The target is a bacterial glutaredoxin domain-containing protein.

Target sequence: MEFLLFTYPNCPKCEELKKYLKETNFEGQECSLVLKESKIKIREFLKFIKRDDKGAVIIPTLILQEDGQAVAVLNNREELEDWLRSRA

Starting nanobody, numbered sequentially along the chain: QVKLQESGGGLVQPGGSLRLSCASSVPLSDLIEMGWYRQAPGKQRELVAGIIFPKFPIYADSVKGRFTISRDDAKNTVFLQMNSLTTEDTAVYYCNADSLSRRDEGDYWGQGTQVTVSS

The predicted pose of the binder on its target:
């Protein structure tokens, strides 16, 4: 299982999710959206990215991948916890 | 290669509104993203809002719900509508763009426009 975690600075929910991911066996990387490379990378997932009621991208966005395929798009610790329980 | 021109800053009372504009010298379709950063005295420059092409706005938590980023492709311009302003919003606001050009050459900045929120 590999992850991509899209974040930006000064984001408490991003920090919470990062801490929880370290408790998993998942490998992956943080993609900070102040970096050009991350802005390019997130464009690969735009059709999957969740948006709030005003159309804004919900940050953080966690993409979980198996064998190069996205299997989950999650936005907070609770959703990740629920997803892990459903797979147990 | 990309020239950015900000306008719309000024002095406003708490609770007031301002609208910032950033005109690009190139079509917005040539860009990966345009956005706004701000720098208050003694602080580091921080992200305020961005719009990833084609239509994906992103907001810092501190401005979410109060600020709205939008675009006008015909004018090559991005706007930041700033409502419910507080003294914490006082800063120089900079427009930024990342282009589709080479990775190393990508980011461009405007000159900055001062926003001052004071009673």
């Amino acid at each position: 299982m590999e992850f991509l975690l899209f974040t930006y600075p000064n984001c408490p929910k991003c920090e919470e999710l990062k801490k929880y991911l370290k408790e998993t066996n998942f490998e992956g990387q943080e993609c900070s959206l102040v970096l050009k490379e991350s802005k390019i990378k997130i464009r690969e997932f735009l059709k999957f990215i969740k948006r709030d009621d005003k159309g804004a991208v919900i940050i953080p966005t966690l993409i979980l991948q198996e064998d190069g395929q996205a299997v989950a798009v999650l936005n907070n610790r609770e959703e990740l916890e629920d997803w892990l329980r459903s797979r147990a | 290669q990309v020239k950015l021109q900000e306008s719309g800053g000024g002095l406003v009372q708490p609770g007031g509104s301002l609208r910032l504009s950033c005109a690009s010298s190139v079509p917005l379709s040539d860009l990966i993203e345009m956005g706004w950063y701000r720098q208050a005295p003694g602080k580091q420059r921080e992200l305020v809002a961005g719009i990833i092409f084609p239509k994906f706005p992103i907001y810092a938590d501190s401005v979410k719900g109060r600020f709205t980023i939008s675009r006008d492709d015909a004018k090559n311009t991005v706007f930041l509508q700033m409502n419910s302003l507080t003294t914490e919003d006082t800063a120089v606001y900079y427009c930024n763009a990342d282009s589709l050009s080479r990775r190393d050459e990508g980011d461009y900045w405007g000159q900055g426009t001062q926003v001052t929120v004071s009673s």

All structures and binding outcomes here are computed, with no affinity measurement behind them.

## Design 1

Predicted affinity for the F53->L variant goes down. In the starting nanobody, this CDR2 residue hydrogen-bonds through its backbone to R43 on a target helix. Leucine could offer the same backbone, so that contact doesn't explain why the variant can't be placed reliably. The starting design remains the running best.

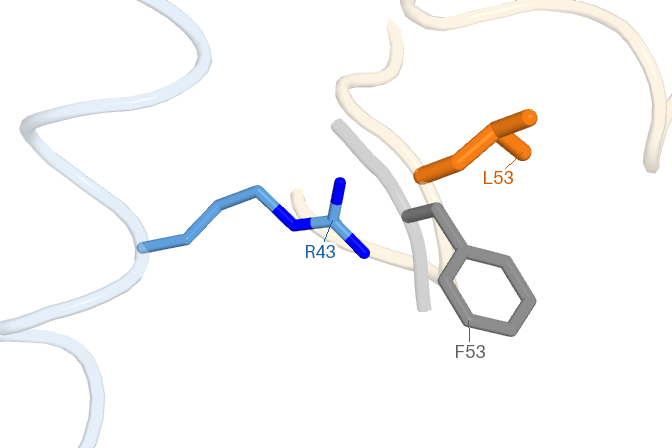
F53->L near R43, with the old side chain gray, the new one orange and target residues blue. Dashes in these pictures mark polar contacts in a single prediction; the text counts only contacts that most of the models share.

## Design 2

The I32->V/F56->L/P57->L variant's predicted affinity is higher than that of the running best. In CDR1, V32 keeps the target's I40 and trades K36 for K39. In CDR2, L56 retains the target's L46 and V57 but exchanges R51 for I42, a more hydrophobic setting that plausibly suits leucine. Binder L57 preserves the backbone hydrogen bond to target V57.

Nearby, the binder's I52 gains I42 and its P54 gains L46, though its K55 now sits close to the like-charged R51. No mutation can be credited alone, and all three carry forward.

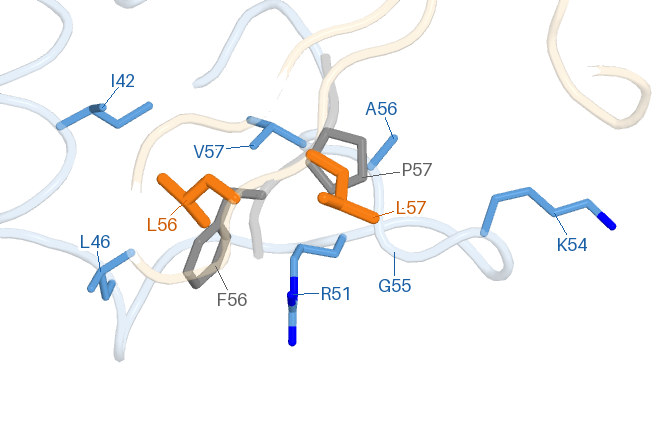
F56->L and P57->L with target residues including I42, L46, R51 and V57.

## Design 3

With L31->R/I52->L/L100->K, engagement with the target likely fades sharply. Binder I52 in CDR2 was lying against the target's K39, I42 and R43, while L31 in CDR1 and L100 in CDR3 grazed R43. The variant has no dependable binding mode. Added positive charge beside this basic helix is a plausible cause, as is the altered branching at 52.

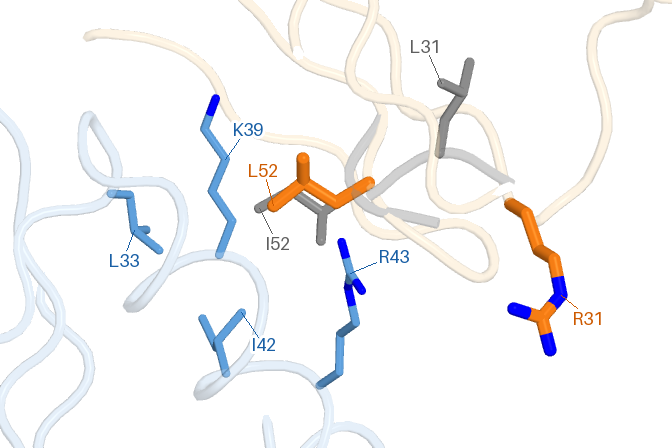
I52->L and L31->R with the target's L33, K39, I42 and R43.

## Design 4

For the V32->I/L56->P/L57->P variant, the predicted strength of binding shrinks greatly, and its placement is uncertain. Binder I32 and P57 both restore starting residues, which casts suspicion on P56. Proline would give up leucine's reach toward the target's I42, L46 and V57, and consecutive prolines may distort CDR2.

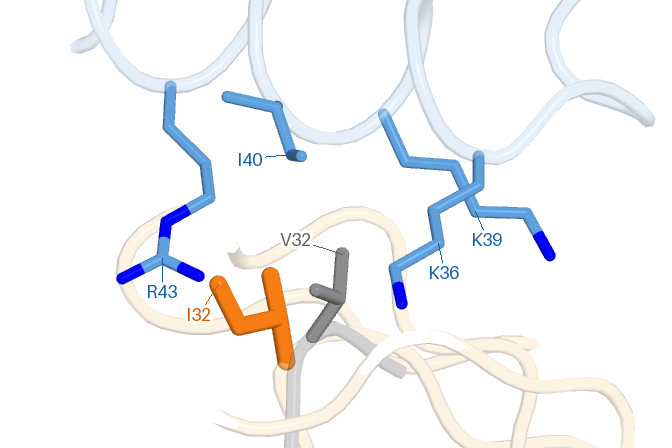
V32->I near the target's K36, K39, I40 and R43, with the variant laid onto the earlier design's pose.

## Design 5

Owing to P54->I/S99->T/L100->I, the modelled complex weakens markedly. The binder's P54 rested on target L46, while in CDR3 the S99 backbone bonded to K36 and L100 brushed K36 and R43. All three replacements are beta-branched and might disturb the loops, but without a trustworthy pose the cause stays open.

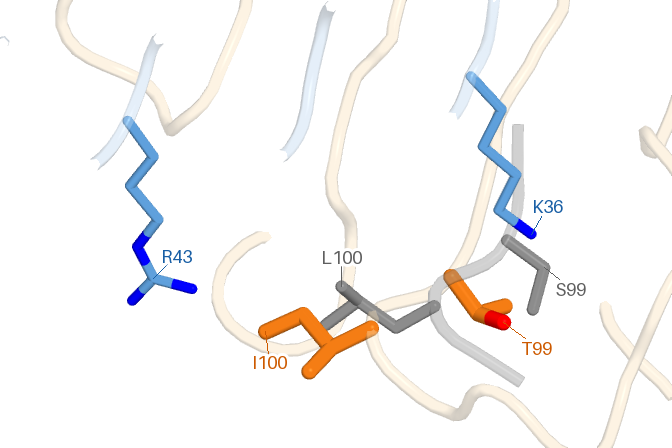
S99->T and L100->I beside the target's K36 and R43.

## Design 6

Predicted affinity for the L56->Y/D98->Q/S99->V variant goes down, and no clear binding mode emerges. Glutamine removes the charge behind CDR3's salt bridge from D98 to target K39. Tyrosine puts a hydroxyl into leucine's hydrophobic patch, and valine may shift the backbone that bonded to target K36. Any of these could contribute.

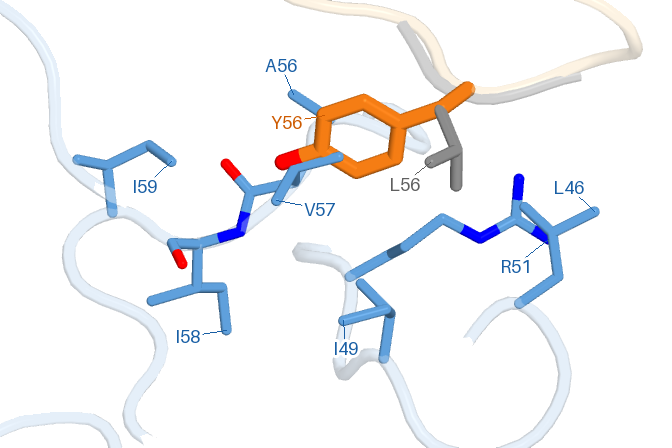
L56->Y among target residues including L46, I49, R51 and V57, with the variant laid onto the earlier design's pose.

## Design 7

Seemingly, the R103->S variant's predicted affinity is about the same as that of the running best. This CDR3 arginine had no lasting target contact and serine only skims K36, so the position appears to matter little. Binder L56 picks up target I49 without evident benefit, and the mutation is not kept.

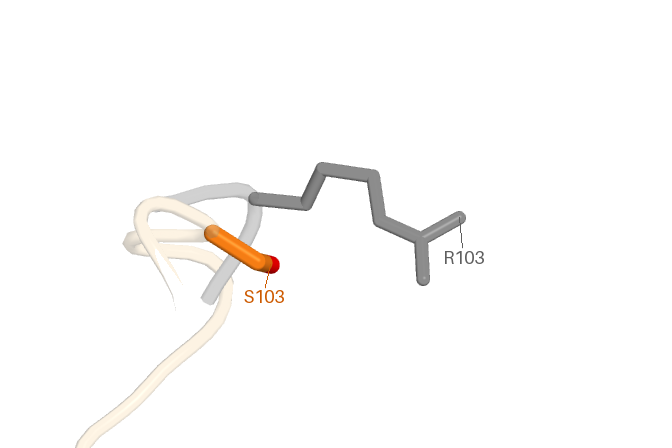
R103->S, with no target residue close enough to be drawn.

## Design 8

The F53->V/K55->E/D98->E variant's engagement with the target likely intensifies. In CDR2, K55 had a backbone bond to the target's R51 but brought a like charge close to it, whereas E55 forms a salt bridge. Binder V53 keeps the backbone bond to R43, and E98 keeps the bridge to K39.

The gain comes despite binder L56 leaving target V57 and binder I58 leaving Y8. Charge reversal is the most natural explanation, although it isn't tested alone. This becomes the running best.

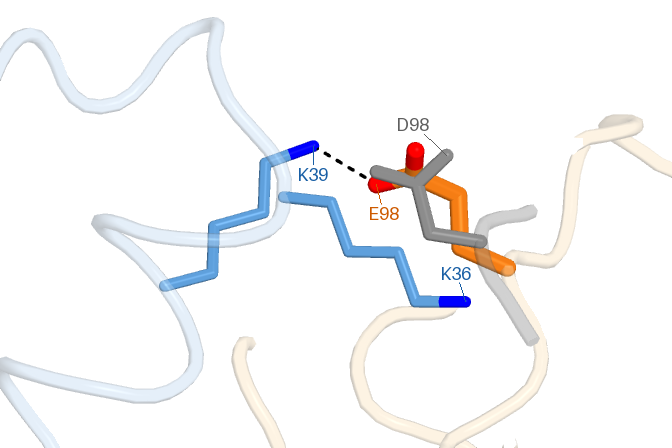
D98->E beside the target's K36 and K39.

## Design 9

For the R102->P variant, the computed strength of binding shrinks drastically. This CDR3 arginine formed a salt bridge with target E37 and leaned on I40, while proline makes no steady contact. The binder's S99 and D104 also lose their backbone bonds to K36, and V32 loses I40. New contacts, including a bridge from binder E105 to K36, don't compensate. In this background, proline seems to unsettle the loop's hold on K36.

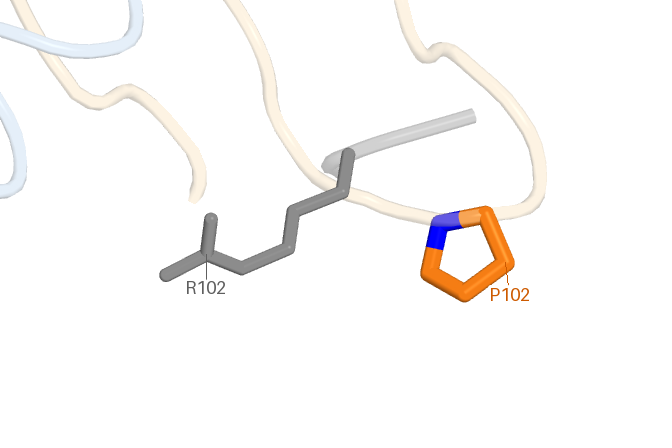
R102->P, with the old binder laid onto the new pose and no target residue close enough to be drawn.

## Design 10

With I52->V/E55->Y/L57->R, the predicted complex weakens severely and has no settled arrangement. Within CDR2, valine shortens the side chain that met the target's K39, I42 and R43, and tyrosine gives up the salt bridge to R51. Arginine replaces a leucine lying along the target's G55 and A56, adding positive charge to a loop that faces basic residues. Their effects can't be separated.

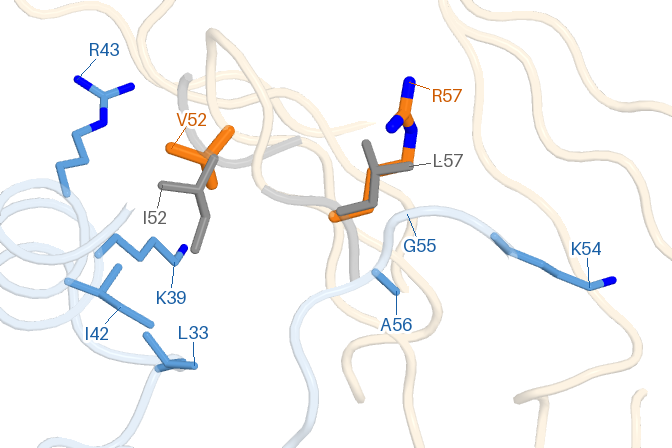
L57->R and I52->V with target residues including K39, I42, R43, G55 and A56.

## Design 11

Predicted affinity for the L31->R/I52->D/V53->Y variant goes down steeply, leaving no credible pose. Aspartate might look attractive near the target's K39 and R43, but binder I52 was making nonpolar contact with them and with I42. Losing that could be costly, as could R31 near target R43 or the bulkier Y53.

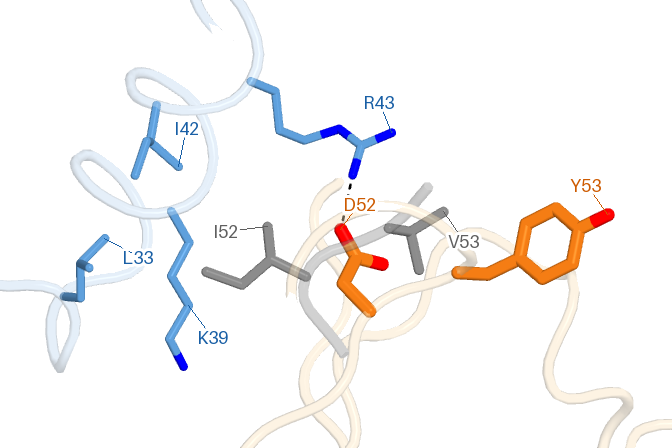
I52->D and V53->Y with the target's L33, K39, I42 and R43.

## Design 12

The S99->P/R102->P/G106->N variant's predicted affinity is higher than that of the running best. All three sit in CDR3. P99 retains the backbone bond to target K36, P102 gives up E37 and I40 and only brushes K36, and position 106 stays free of steady contacts. In CDR2, I52 loses target R43.

R102->P alone was very damaging, so its companions evidently change its effect. Perhaps P99 holds the loop in a shape that preserves the K36 bonds, though N106 could also contribute. All three carry forward.

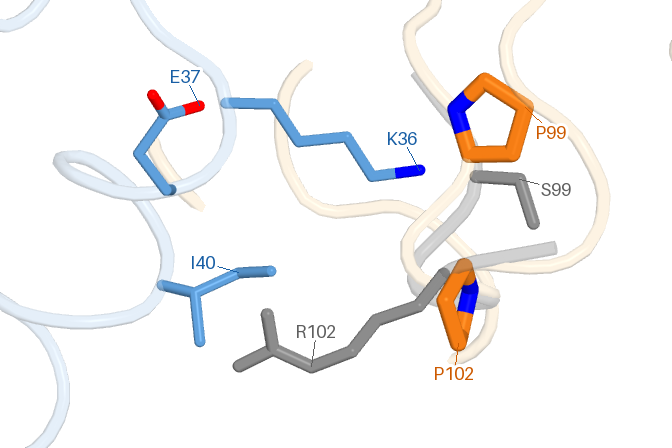
R102->P and S99->P with the target's K36, E37 and I40.

## Design 13

The I52->E/V53->W/P54->Y variant's engagement with the target likely fades a great deal. These CDR2 positions met the target's K39, R43 and L46, respectively. A charge and two large rings may be too much to fit against the helix, though the variant's position is too uncertain to show it.

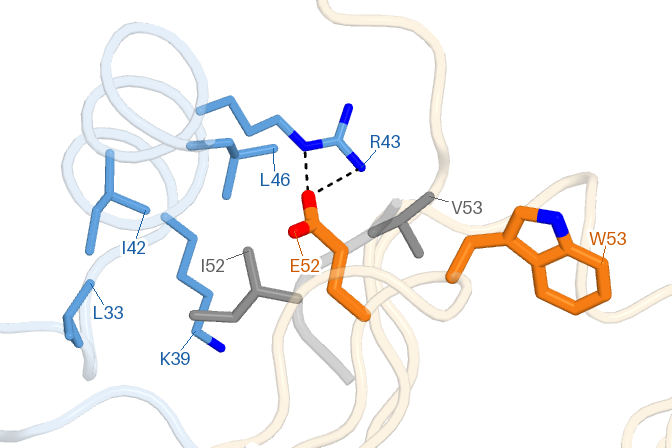
V53->W and I52->E with target residues including K39, I42, R43 and L46.

## Design 14

For the V53->G/Y59->P/S101->T variant, the expected strength of binding shrinks substantially, and no reliable pose remains. The binder's V53 and S101 made backbone bonds to the target's R43 and K36, while its Y59 covered A56. Glycine may loosen CDR2 and proline may disrupt the strand leaving it, with threonine's role unclear.

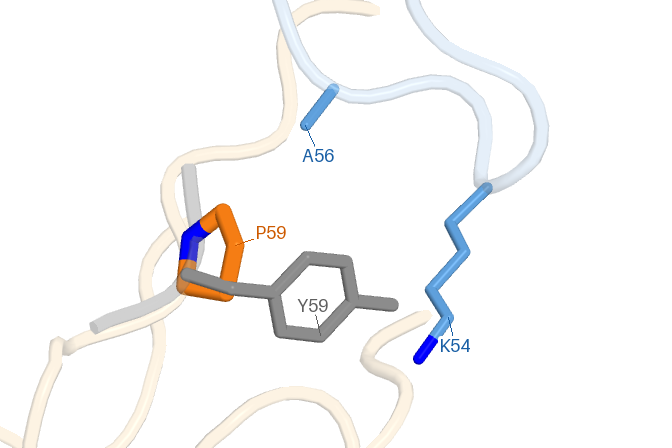
Y59->P beside the target's K54 and A56.

## Design 15

With V53->F/L57->A/P102->R, the modelled complex stays about as strong as before. Binder F53 keeps the backbone bond to R43. A57 loses the target's G55 and A56 but keeps the backbone bond to V57, suggesting that the main chain matters most here. R102 recovers E37 and I40, while binder I58 gains V57 and V32 loses I40. Gains and losses may cancel, and the running best is unchanged.

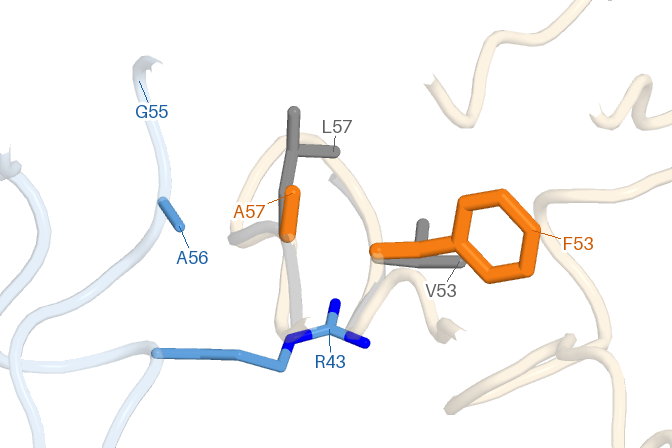
L57->A and V53->F with the target's R43, G55 and A56.

## Design 16

Predicted affinity for the Y59->Q/L100->I/S101->R variant goes far down. Binder Q59 still meets target A56, but I100 only grazes R43, against which leucine had rested. R101 loses serine's backbone bond to K36, and binder D104 loses its own. Extra CDR2 contacts don't make up for this. An arginine beside target K36 may be pushing CDR3 away, though that mutation isn't isolated.

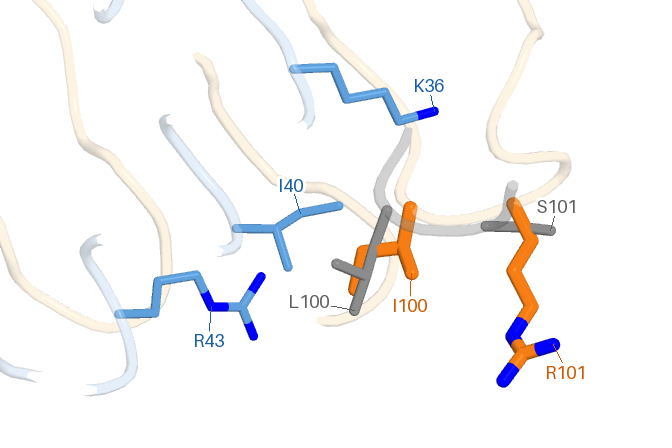
L100->I and S101->R with the target's K36, I40 and R43.

## Design 17

The P54->L variant's predicted affinity is higher than that of the running best. Proline lay against target L46, yet leucine has no steady contact. Binder V53 trades its backbone bond to R43 for packing against that residue, I58 gains target V57, and V32 loses I40. The benefit seems indirect, perhaps from CDR2 settling differently, and the contacts don't fully explain it. L54 is kept.

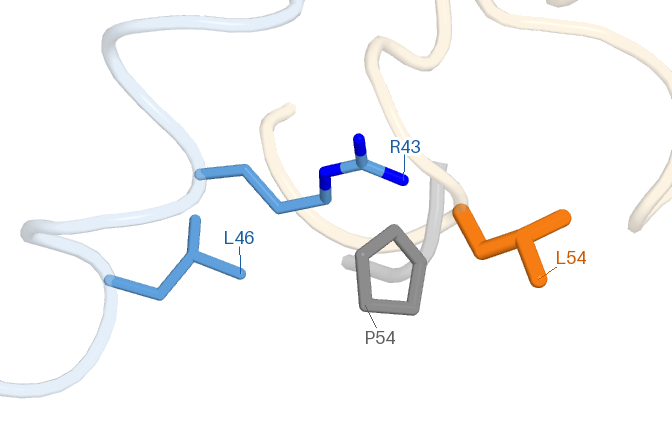
P54->L near the target's R43 and L46.

## Design 18

The P99->Y variant's engagement with the target likely fades sharply, with no convincing placement. Binder P99 made a backbone bond to target K36. Both serine and proline supported that bond, so this CDR3 position may have little room for a large ring.

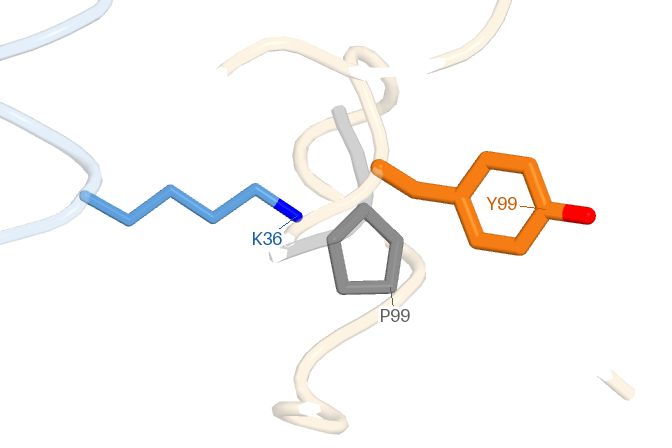
P99->Y beside the target's K36.

## What this target wants

The best design overall is design 17, predicted to bind far better than the start and with a confidently modelled interface. It carries I32->V/F53->V/K55->E/P54->L/F56->L/P57->L/D98->E/S99->P/R102->P/G106->N.

Final sequence: QVKLQESGGGLVQPGGSLRLSCASSVPLSDLVEMGWYRQAPGKQRELVAGIIVLELLIYADSVKGRFTISRDDAKNTVFLQMNSLTTEDTAVYYCNAEPLSPRDENDYWGQGTQVTVSS

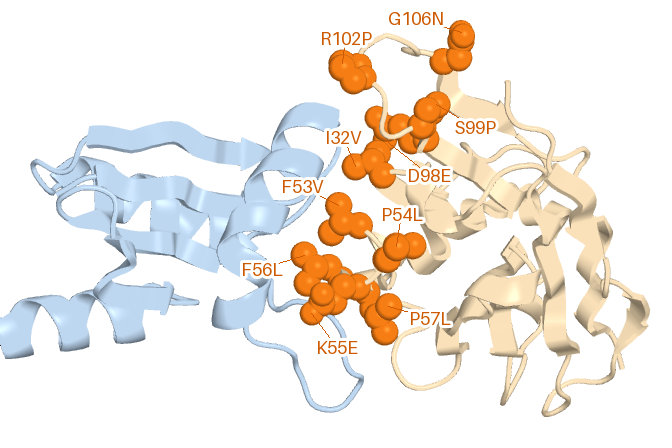
The whole final complex, with the target pale blue, the binder pale orange and side chains that differ from the start as orange spheres.

The predictions favor acidic partners for the target's basic residues: binder E33 and E98 for K39, and E55 for R51. They also favor hydrophobic CDR2 side chains, with I52 against K39, V53 against R43 and L46, and L56 against I42, L46 and I49. Binder position 57 supplies a backbone bond to target V57 with varied side chains. Around this core, binder I58 and framework L47 meet Y8, Y59 meets A56, and framework K64 pairs with D52.

In CDR3, the predictions favor a shape that lets the backbones of 99, 101 and 104 bond to target K36, with compact residues at 99 and 101. The bridge from binder R102 to E37 is dispensable in the company of P99 and N106.

They disfavor a large ring at 99 and proline at 102 without those companions. More tentatively, since these mutations only came in groups, they argue against replacing I52, putting proline at 56 or 59, and adding positive charge near the target's K36 and R43.